# Minibinder mutations at the interface with an archaeal SprT-like protein

A tyrosine on one strand of the target, the SprT-like domain-containing protein of a Candidatus Bathyarchaeota archaeon, meets an 82-residue minibinder in two ways. Its backbone pairs with a binder strand, while its ring lies among nonpolar binder side chains.

Target sequence: MRLENKTSIPISLEDLLDREYWIVERNALIRSKVKVYLDRLTGWKIAIRWKNGKRPFSGFCNPSKKLIAISVNPKNTYPLTCRFTVGAKKDPDGYKYDFETVTFNDAKDLVRFIFLHEFSHLLDYCRGLKMSFKQCKANRFAFANFK

Starting binder: QRLDMSNLELARFLRANGALYAIPQPDGVTLVKFNPEAPSLNDPEVRIAYDQFRAAYDRAEPEGESSAIAIRVFGLDDEFDQ

Here is the predicted structure of the unmutated complex.
């Protein structure tokens, strides 16, 4: 896995990658560690770039291109507080959503969190699982592994 | 009967017609609910859309497609691009 950083944010591969990660199960507060299989990461790129617009960031994971892309708005002010869904339950007439908030002190912390979210999708891909529509799972993974 | 609409288009259409809505709760959670009593359901197109999206909801896992669509339609969190 290699890093292409087109921003002035001072971040390295060592800042983004660990050898073990916590997995948090949806229906239980059980945490388990998963080792990263480096041979599955061959040919993957992490691209960090600036973005325009109103949103403070964007991110995606594309396995066909072996790409995790992270975009950060250069107009962001820090500390930056964001809100993410970490759970959903069905009831007879709809959904009940749970949220967690996180405050980022700088752009490096924001990039680290976005990477963890997208890396959750990469791990699902490597395990042969569907990646789509798993935002709560990816957010739980990011919170569990964000220092 | 089925409309030629995506689940995202259906959810937006139901929101616009008062058949799907969001309620913030005092404990910080948010509910998204169907309104089976919406007056707009007298329109056959709205009724078909409701039944079609409801069927997708009934089959979905709690964190599956229809749940993710509702988060997007109501802007409930800071979204990642997907």
């Amino acid at each position: 896995m290699r890093l292409e950083n087109k921003t002035s944010i001072p971040i390295s591969l060592e800042d983004l990658l660990d050898r073990e990660y916590w997995i948090v199960e949806r229906n239980a507060l059980i945490r388990s560690k998963v080792k990263v299989y480096l041979d599955r990461l061959t040919g993957w790129k992490i691209a960090i770039r600036w973005k325009n617009g109103k949103r403070p960031f964007s991110g995606f994971c594309n396995p066909s291109k072996k790409l995790i892309a992270i975009s950060v708005n250069p107009k962001n002010t820090y500390p930056l507080t964001c809100r993410f869904t970490v759970g959903a339950k069905k009831d007879p007439d709809g959904y009940k959503y749970d949220f967690e908030t996180v405050t980022f002190n700088d752009a490096k912390d924001l990039v680290r969190f976005i990477f963890l979210h997208e890396f959750s999708h990469l791990l699902d891909y490597c395990r042969g699982l569907k990646m789509s529509f798993k935002q709560c799972k990816a957010n739980r993974f990011a919170f569990a592994n964000f220092k | 009967q089925r409309l030629d609409m995506s689940n995202l288009e259906l959810a937006r259409f139901l929101r616009a017609n008062g058949a799907l809505y969001a309620i913030p709760q005092p404990d910080g959670v948010t509910l998204v609910k169907f309104n089976p009593e919406a007056p707009s359901l007298n329109d056959p197109e709205v009724r078909i859309a409701y039944d079609q999206f409801r069927a997708a909801y009934d089959r979905a896992e709690p964190e599956g497609e229809s749940s993710a669509i509702a988060i997007r339609v109501f802007g409930l969190d800071d979204e990642f691009d997907q």

All structures and outcomes here come from computation, and none reflects a measured affinity. Each mutant is built from the incumbent, the best design so far, and replaces it only if predicted to be better.

## Pro62Tyr and Asp77Trp

In the binder's loops, Pro62 rests against target Lys89 and Lys90, while Asp77 contacts target Phe84 and hydrogen-bonds to Thr85. The predicted outcome of Pro62Tyr with Asp77Trp is a large loss of binding. No reliable bound structure emerges. Two bulky rings may crowd these contacts, but neither mutation can be blamed individually.

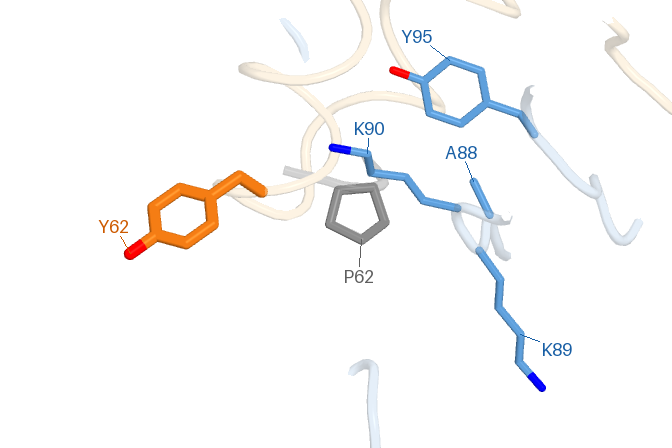
Pro62Tyr is overlaid on the incumbent's pose, with the old side chain gray, the new one orange, and target Ala88, Lys89, Lys90 and Tyr95 blue. In every panel, a dashed line is a polar contact in that particular model; the discussion ignores those that don't recur across predictions.

## Glu79Phe

Binder loop residue Glu79 only grazes target Arg55 and Phe57. Compared with the incumbent, Glu79Phe produces much looser predicted binding. The mutant cannot be placed with confidence, and the glutamate's sparse contacts do not explain why.

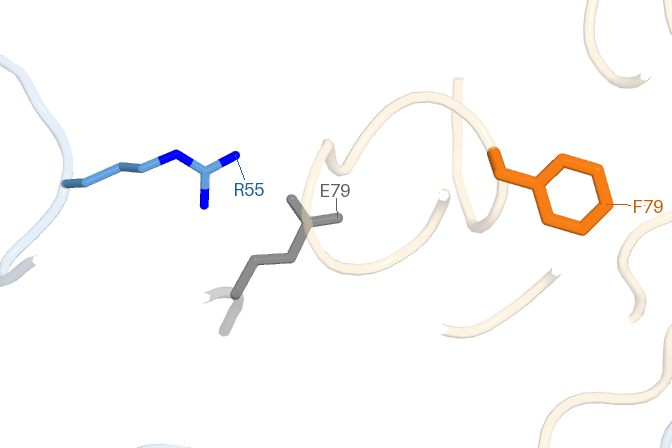
Glu79Phe is overlaid on the incumbent's pose beside target Arg55.

## Glu61Asp

Glu61, in a binder loop, makes marginal contact with target Lys90. In the model, Glu61Asp seems to strongly disfavor complex formation. No dependable arrangement of the complex results. Since the charge is preserved, side-chain length or loop conformation may matter.

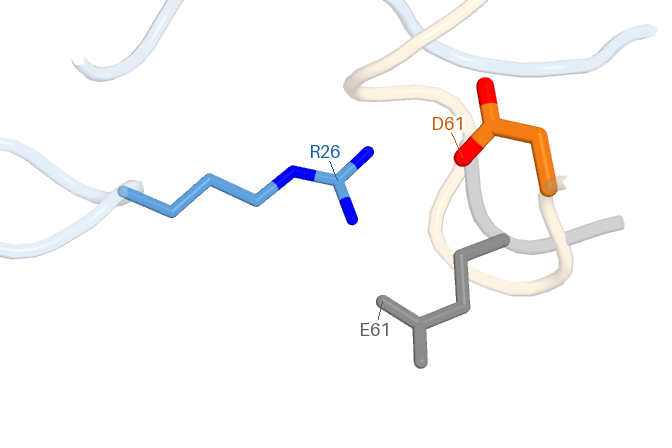
Glu61Asp is shown with target Arg26.

## Lys33Ser

Lys33, on the binder's second strand, brushes target Asp91, Asp93 and Gly94. The expected effect of Lys33Ser is that binding gets much weaker. The serine's contacts are uncertain, but losing a positive charge near two aspartates could remove a useful attraction.

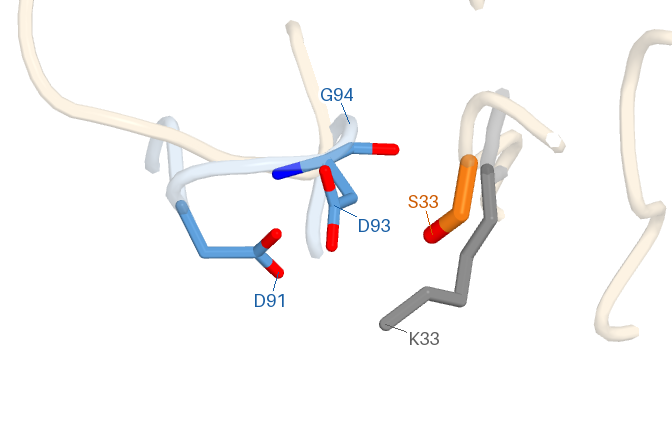
Lys33Ser is overlaid on the incumbent's pose near target Asp91, Asp93 and Gly94.

## Glu61Asp and Glu65Ile

This mutant pairs Glu61Asp, near target Lys90, with Glu65Ile in the binder's third helix, where the glutamate lies against target Phe133. It is predicted to be a far worse binder than the incumbent. Its placement is unresolved, and because Glu61Asp alone is already damaging, the result says little about the isoleucine.

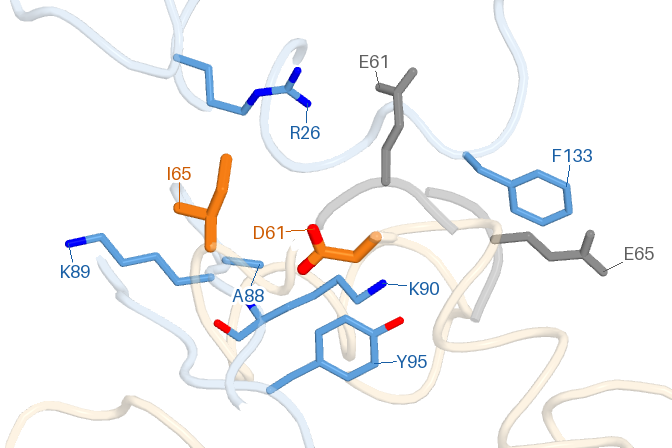
Glu61Asp and Glu65Ile are overlaid on the incumbent's pose, with target residues including Arg26, Lys90 and Phe133.

## Arg54Leu

Arg54, in the binder's second helix, forms a salt bridge with target Asp93 and a hydrogen bond to the backbone of target Pro92. In a word, the prediction for Arg54Leu is worse, and by a wide margin. No trustworthy complex is obtained, plausibly because leucine can make neither polar interaction. The starting binder remains the incumbent.

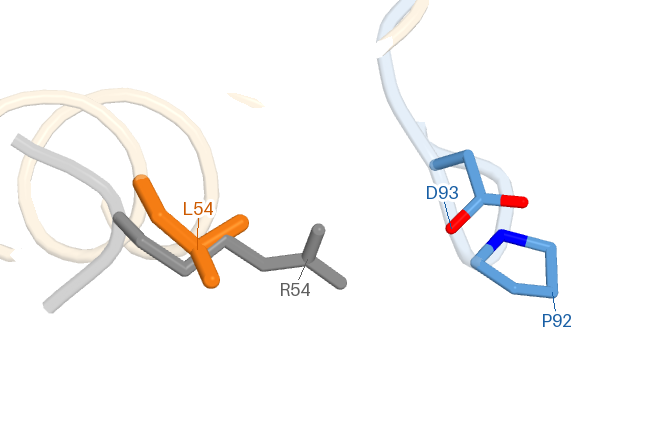
Arg54Leu is overlaid on the incumbent's pose beside target Pro92 and Asp93.

## Val29Thr

Val29, on the binder's second strand, leans against target Lys96. The computed outcome of Val29Thr is a large gain in binding, and the mutant becomes the incumbent.

Thr29 contacts target Lys96, Tyr97 and Asp98. Elsewhere, binder Asp27 gains a salt bridge with target Lys96 and binder Asp77 a hydrogen bond to target Asn139, while binder Ser66 loses its bond to target Tyr95. Threonine keeps the branched shape that suits a strand, and its hydroxyl probably fits these charged surroundings better than a methyl group.

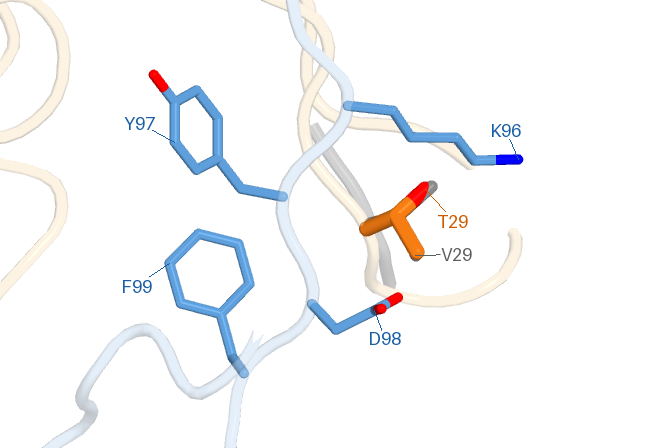
Val29Thr is shown with target Lys96, Tyr97, Asp98 and Phe99.

## Ser67Ala and Glu79Phe

Ser67, in the binder's third helix, hydrogen-bonds through its backbone to target Tyr95 and Tyr97, and through its hydroxyl to Tyr97. Binder Glu79 skims target Arg55 and Phe57. Together, Ser67Ala and Glu79Phe produce tighter predicted binding, and both are kept.

Ala67 gives up the hydroxyl bond but nestles against both tyrosines. Phe79 meets target Phe57, Phe84, Ile114 and His117, a largely nonpolar patch suited to a ring, and its backbone bonds to target Arg55. Binder Asp77 also gains a hydrogen bond to target Gln135. Since Glu79Phe alone fares badly in the starting binder, any benefit from the ring may depend on Thr29, Ala67 or both.

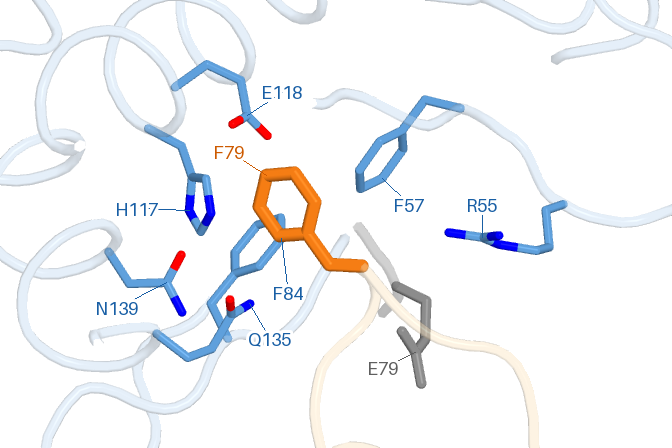
Glu79Phe is shown with target residues including Arg55, Phe57, Phe84 and His117.

## Asp58Trp

Asp58, in the binder's second helix, hydrogen-bonds through its backbone to target Lys90. Relative to the incumbent, Asp58Trp seems to disfavor the modelled complex. Trp58 keeps that bond, but neighboring Tyr57 loses its own backbone bond to Lys90, and binder Asp77 separates from target Gln135. The large ring may shift how the binder sits.

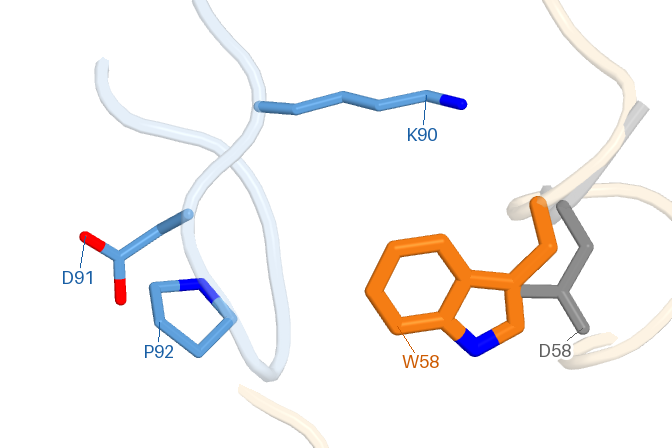
Asp58Trp is shown with target Lys90, Asp91 and Pro92.

## Ala68Asp

Ala68, in the binder's third helix, touches target Phe133. The expected effect of Ala68Asp is that binding gets stronger, and the mutation joins the incumbent. Asp68 retains the Phe133 contact, reaches target Gln135 and hydrogen-bonds to its backbone. A carboxylate can accept a bond from a backbone amide, which a methyl group cannot, and this probably accounts for the gain.

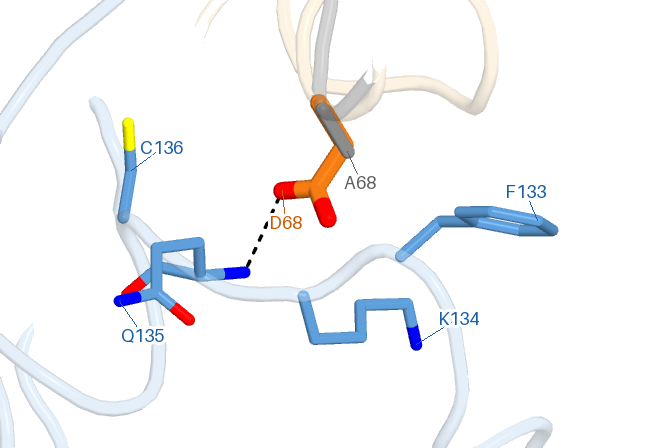
Ala68Asp is shown with target Phe133, Lys134, Gln135 and Cys136.

## Phe79Tyr

Binder Phe79 sits among target Phe57, Phe84 and His117. The Phe79Tyr mutant is predicted to be about as good a binder as the incumbent, so phenylalanine stays. Tyr79 preserves the ring contacts and adds hydrogen bonds to target Glu118 and, through its backbone, to target Arg55. The cost of stripping water from the hydroxyl may offset the added bonding.

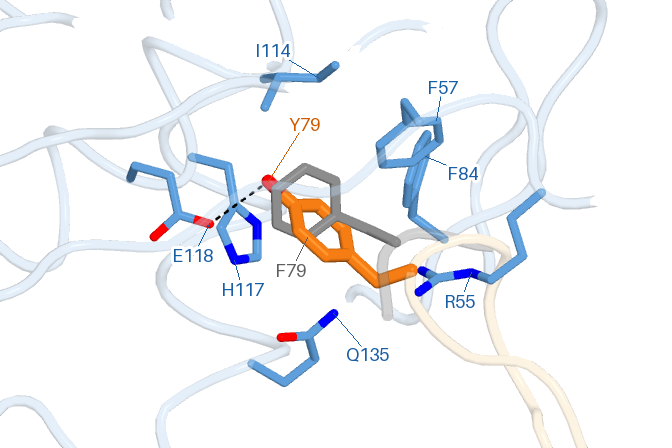
Phe79Tyr is shown with target residues including Phe57, Phe84, His117 and Glu118.

## Leu76Val and Phe79Val

Binder loop residue Leu76 lies against target Tyr97 and Phe99, with a backbone bond to target Arg83. Binder Phe79 contacts target Phe57, Phe84 and His117. In short, the prediction for Leu76Val with Phe79Val is far worse.

Val76 keeps Arg83 and Phe99 but loses Tyr97, and Val79 finds no lasting partner. Binder Ile71 and Asp77 also lose contact with target Gln135. The valines are probably too short for these surfaces, although their separate effects are unknown.

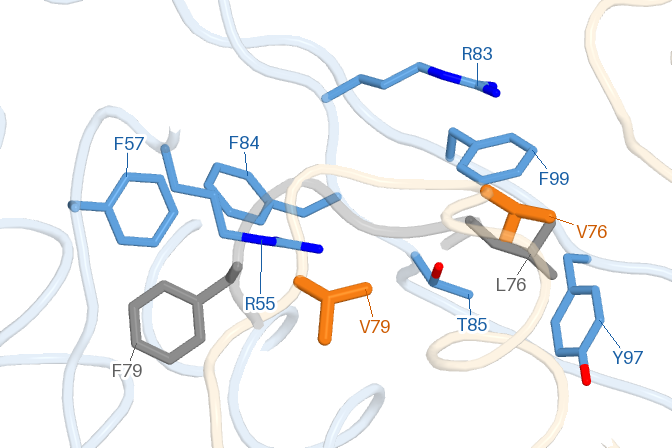
Leu76Val and Phe79Val are shown with target residues including Phe57, Phe84, Tyr97 and Phe99.

## Glu63Asp and Glu65Phe

Binder loop residue Glu63 contacts target Arg26, Ala88 and Cys136, bonds to the Ala88 backbone and forms a salt bridge with target Arg140. Binder Glu65 adjoins target Phe133. The predicted outcome of Glu63Asp with Glu65Phe is a large loss of binding.

Asp63 retains only the salt bridge, while Phe65 still meets Phe133. The shorter acid's limited reach is a plausible cause, but the loss of charge at position 65 may contribute.

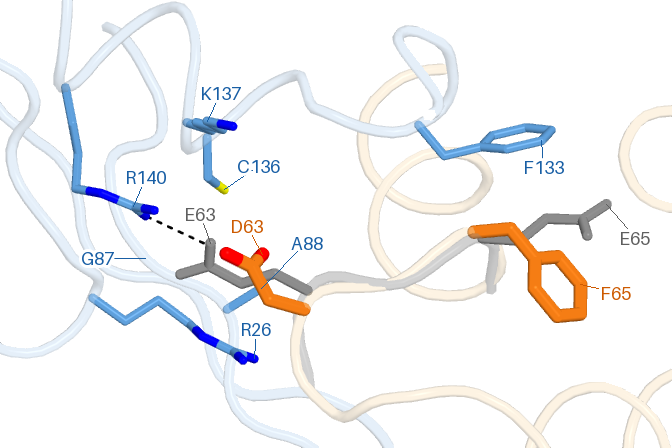
Glu63Asp and Glu65Phe are shown with target residues including Arg26, Ala88, Phe133 and Arg140.

## Glu65Ile

Binder Glu65, lying against target Phe133, is now mutated alone. Compared with the incumbent, Glu65Ile produces looser computed binding. Ile65 touches the same ring, so the contacts offer no explanation. The negative charge may be useful near this lysine-rich stretch of the target.

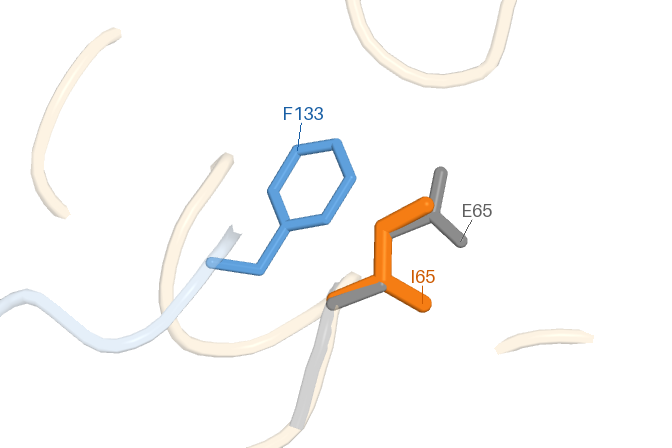
Glu65Ile is shown with target Phe133.

## Gly64Trp

Gly64, just before the binder's third helix, has only glancing contact with target Phe133. In the model, Gly64Trp seems to disfavor complex formation. Trp64 merely brushes target Lys130, while binder Ala67 loses its backbone bond to target Tyr95 and binder Asp68 its packing against target Gln135. Replacing the flexible glycine may disturb the adjoining helix, outweighing new contacts from binder Val32 and Ala70 to Tyr95.

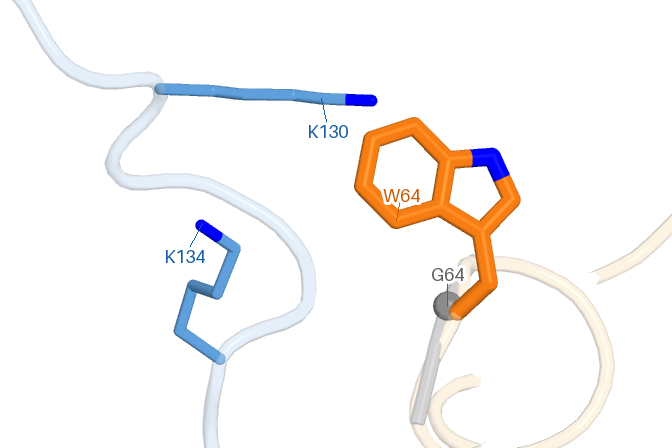
Gly64Trp is shown with target Lys130 and Lys134.

## Asp81Gln

Asp81, near the binder's C-terminus, forms a salt bridge with target Arg55. The expected effect of Asp81Gln is that binding gets neither appreciably stronger nor weaker, so aspartate stays. Gln81 bonds to Arg55 through its backbone instead, which may compensate for the missing charge pair.

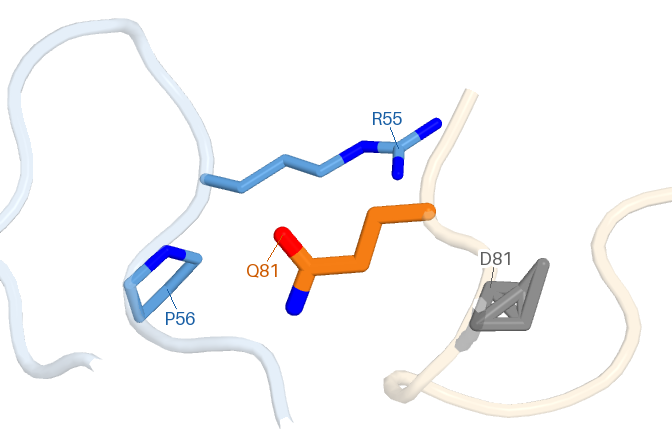
Asp81Gln is shown near target Arg55 and Pro56, with the incumbent overlaid on the mutant's pose.

## Val29Thr, Ser67Ala, Ala68Asp and Glu79Phe combined

The best design carries these four mutations and is predicted to bind far better than the starting binder.

Final binder: QRLDMSNLELARFLRANGALYAIPQPDGTTLVKFNPEAPSLNDPEVRIAYDQFRAAYDRAEPEGESADIAIRVFGLDDFFDQ

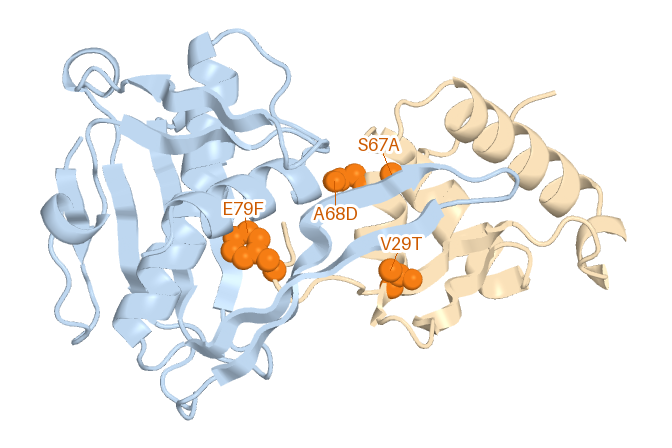
The final complex shows the target in pale blue and the binder in pale orange, with side chains that differ from the start as orange spheres.

The predictions favor a binder whose Thr30, Val32 and Phe34 pair backbone to backbone with target Tyr97, Tyr95 and Asp93. Around this strand, they favor threonine at binder position 29 and positive side chains at 33 and 54, near the target's acidic turn. In the third helix, aspartate is preferred at 68, where it reaches the backbone of target Gln135. Alanine at 67 and phenylalanine at 79 are supported as a pair in the presence of Thr29, and tyrosine serves about equally at 79, against target Phe57, Phe84 and His117.

The preferred binder also retains glutamate at 61, 63 and 65, along with Pro62, Gly64, Leu76 and Asp77, while position 81 tolerates glutamine. The predictions argue against tryptophan at 58 or 64, a shorter acid at 61 and a nonpolar residue at 65. On the weaker evidence of double mutants, they also discourage added bulk at 62 and 77 and shorter side chains at 63, 76 and 79.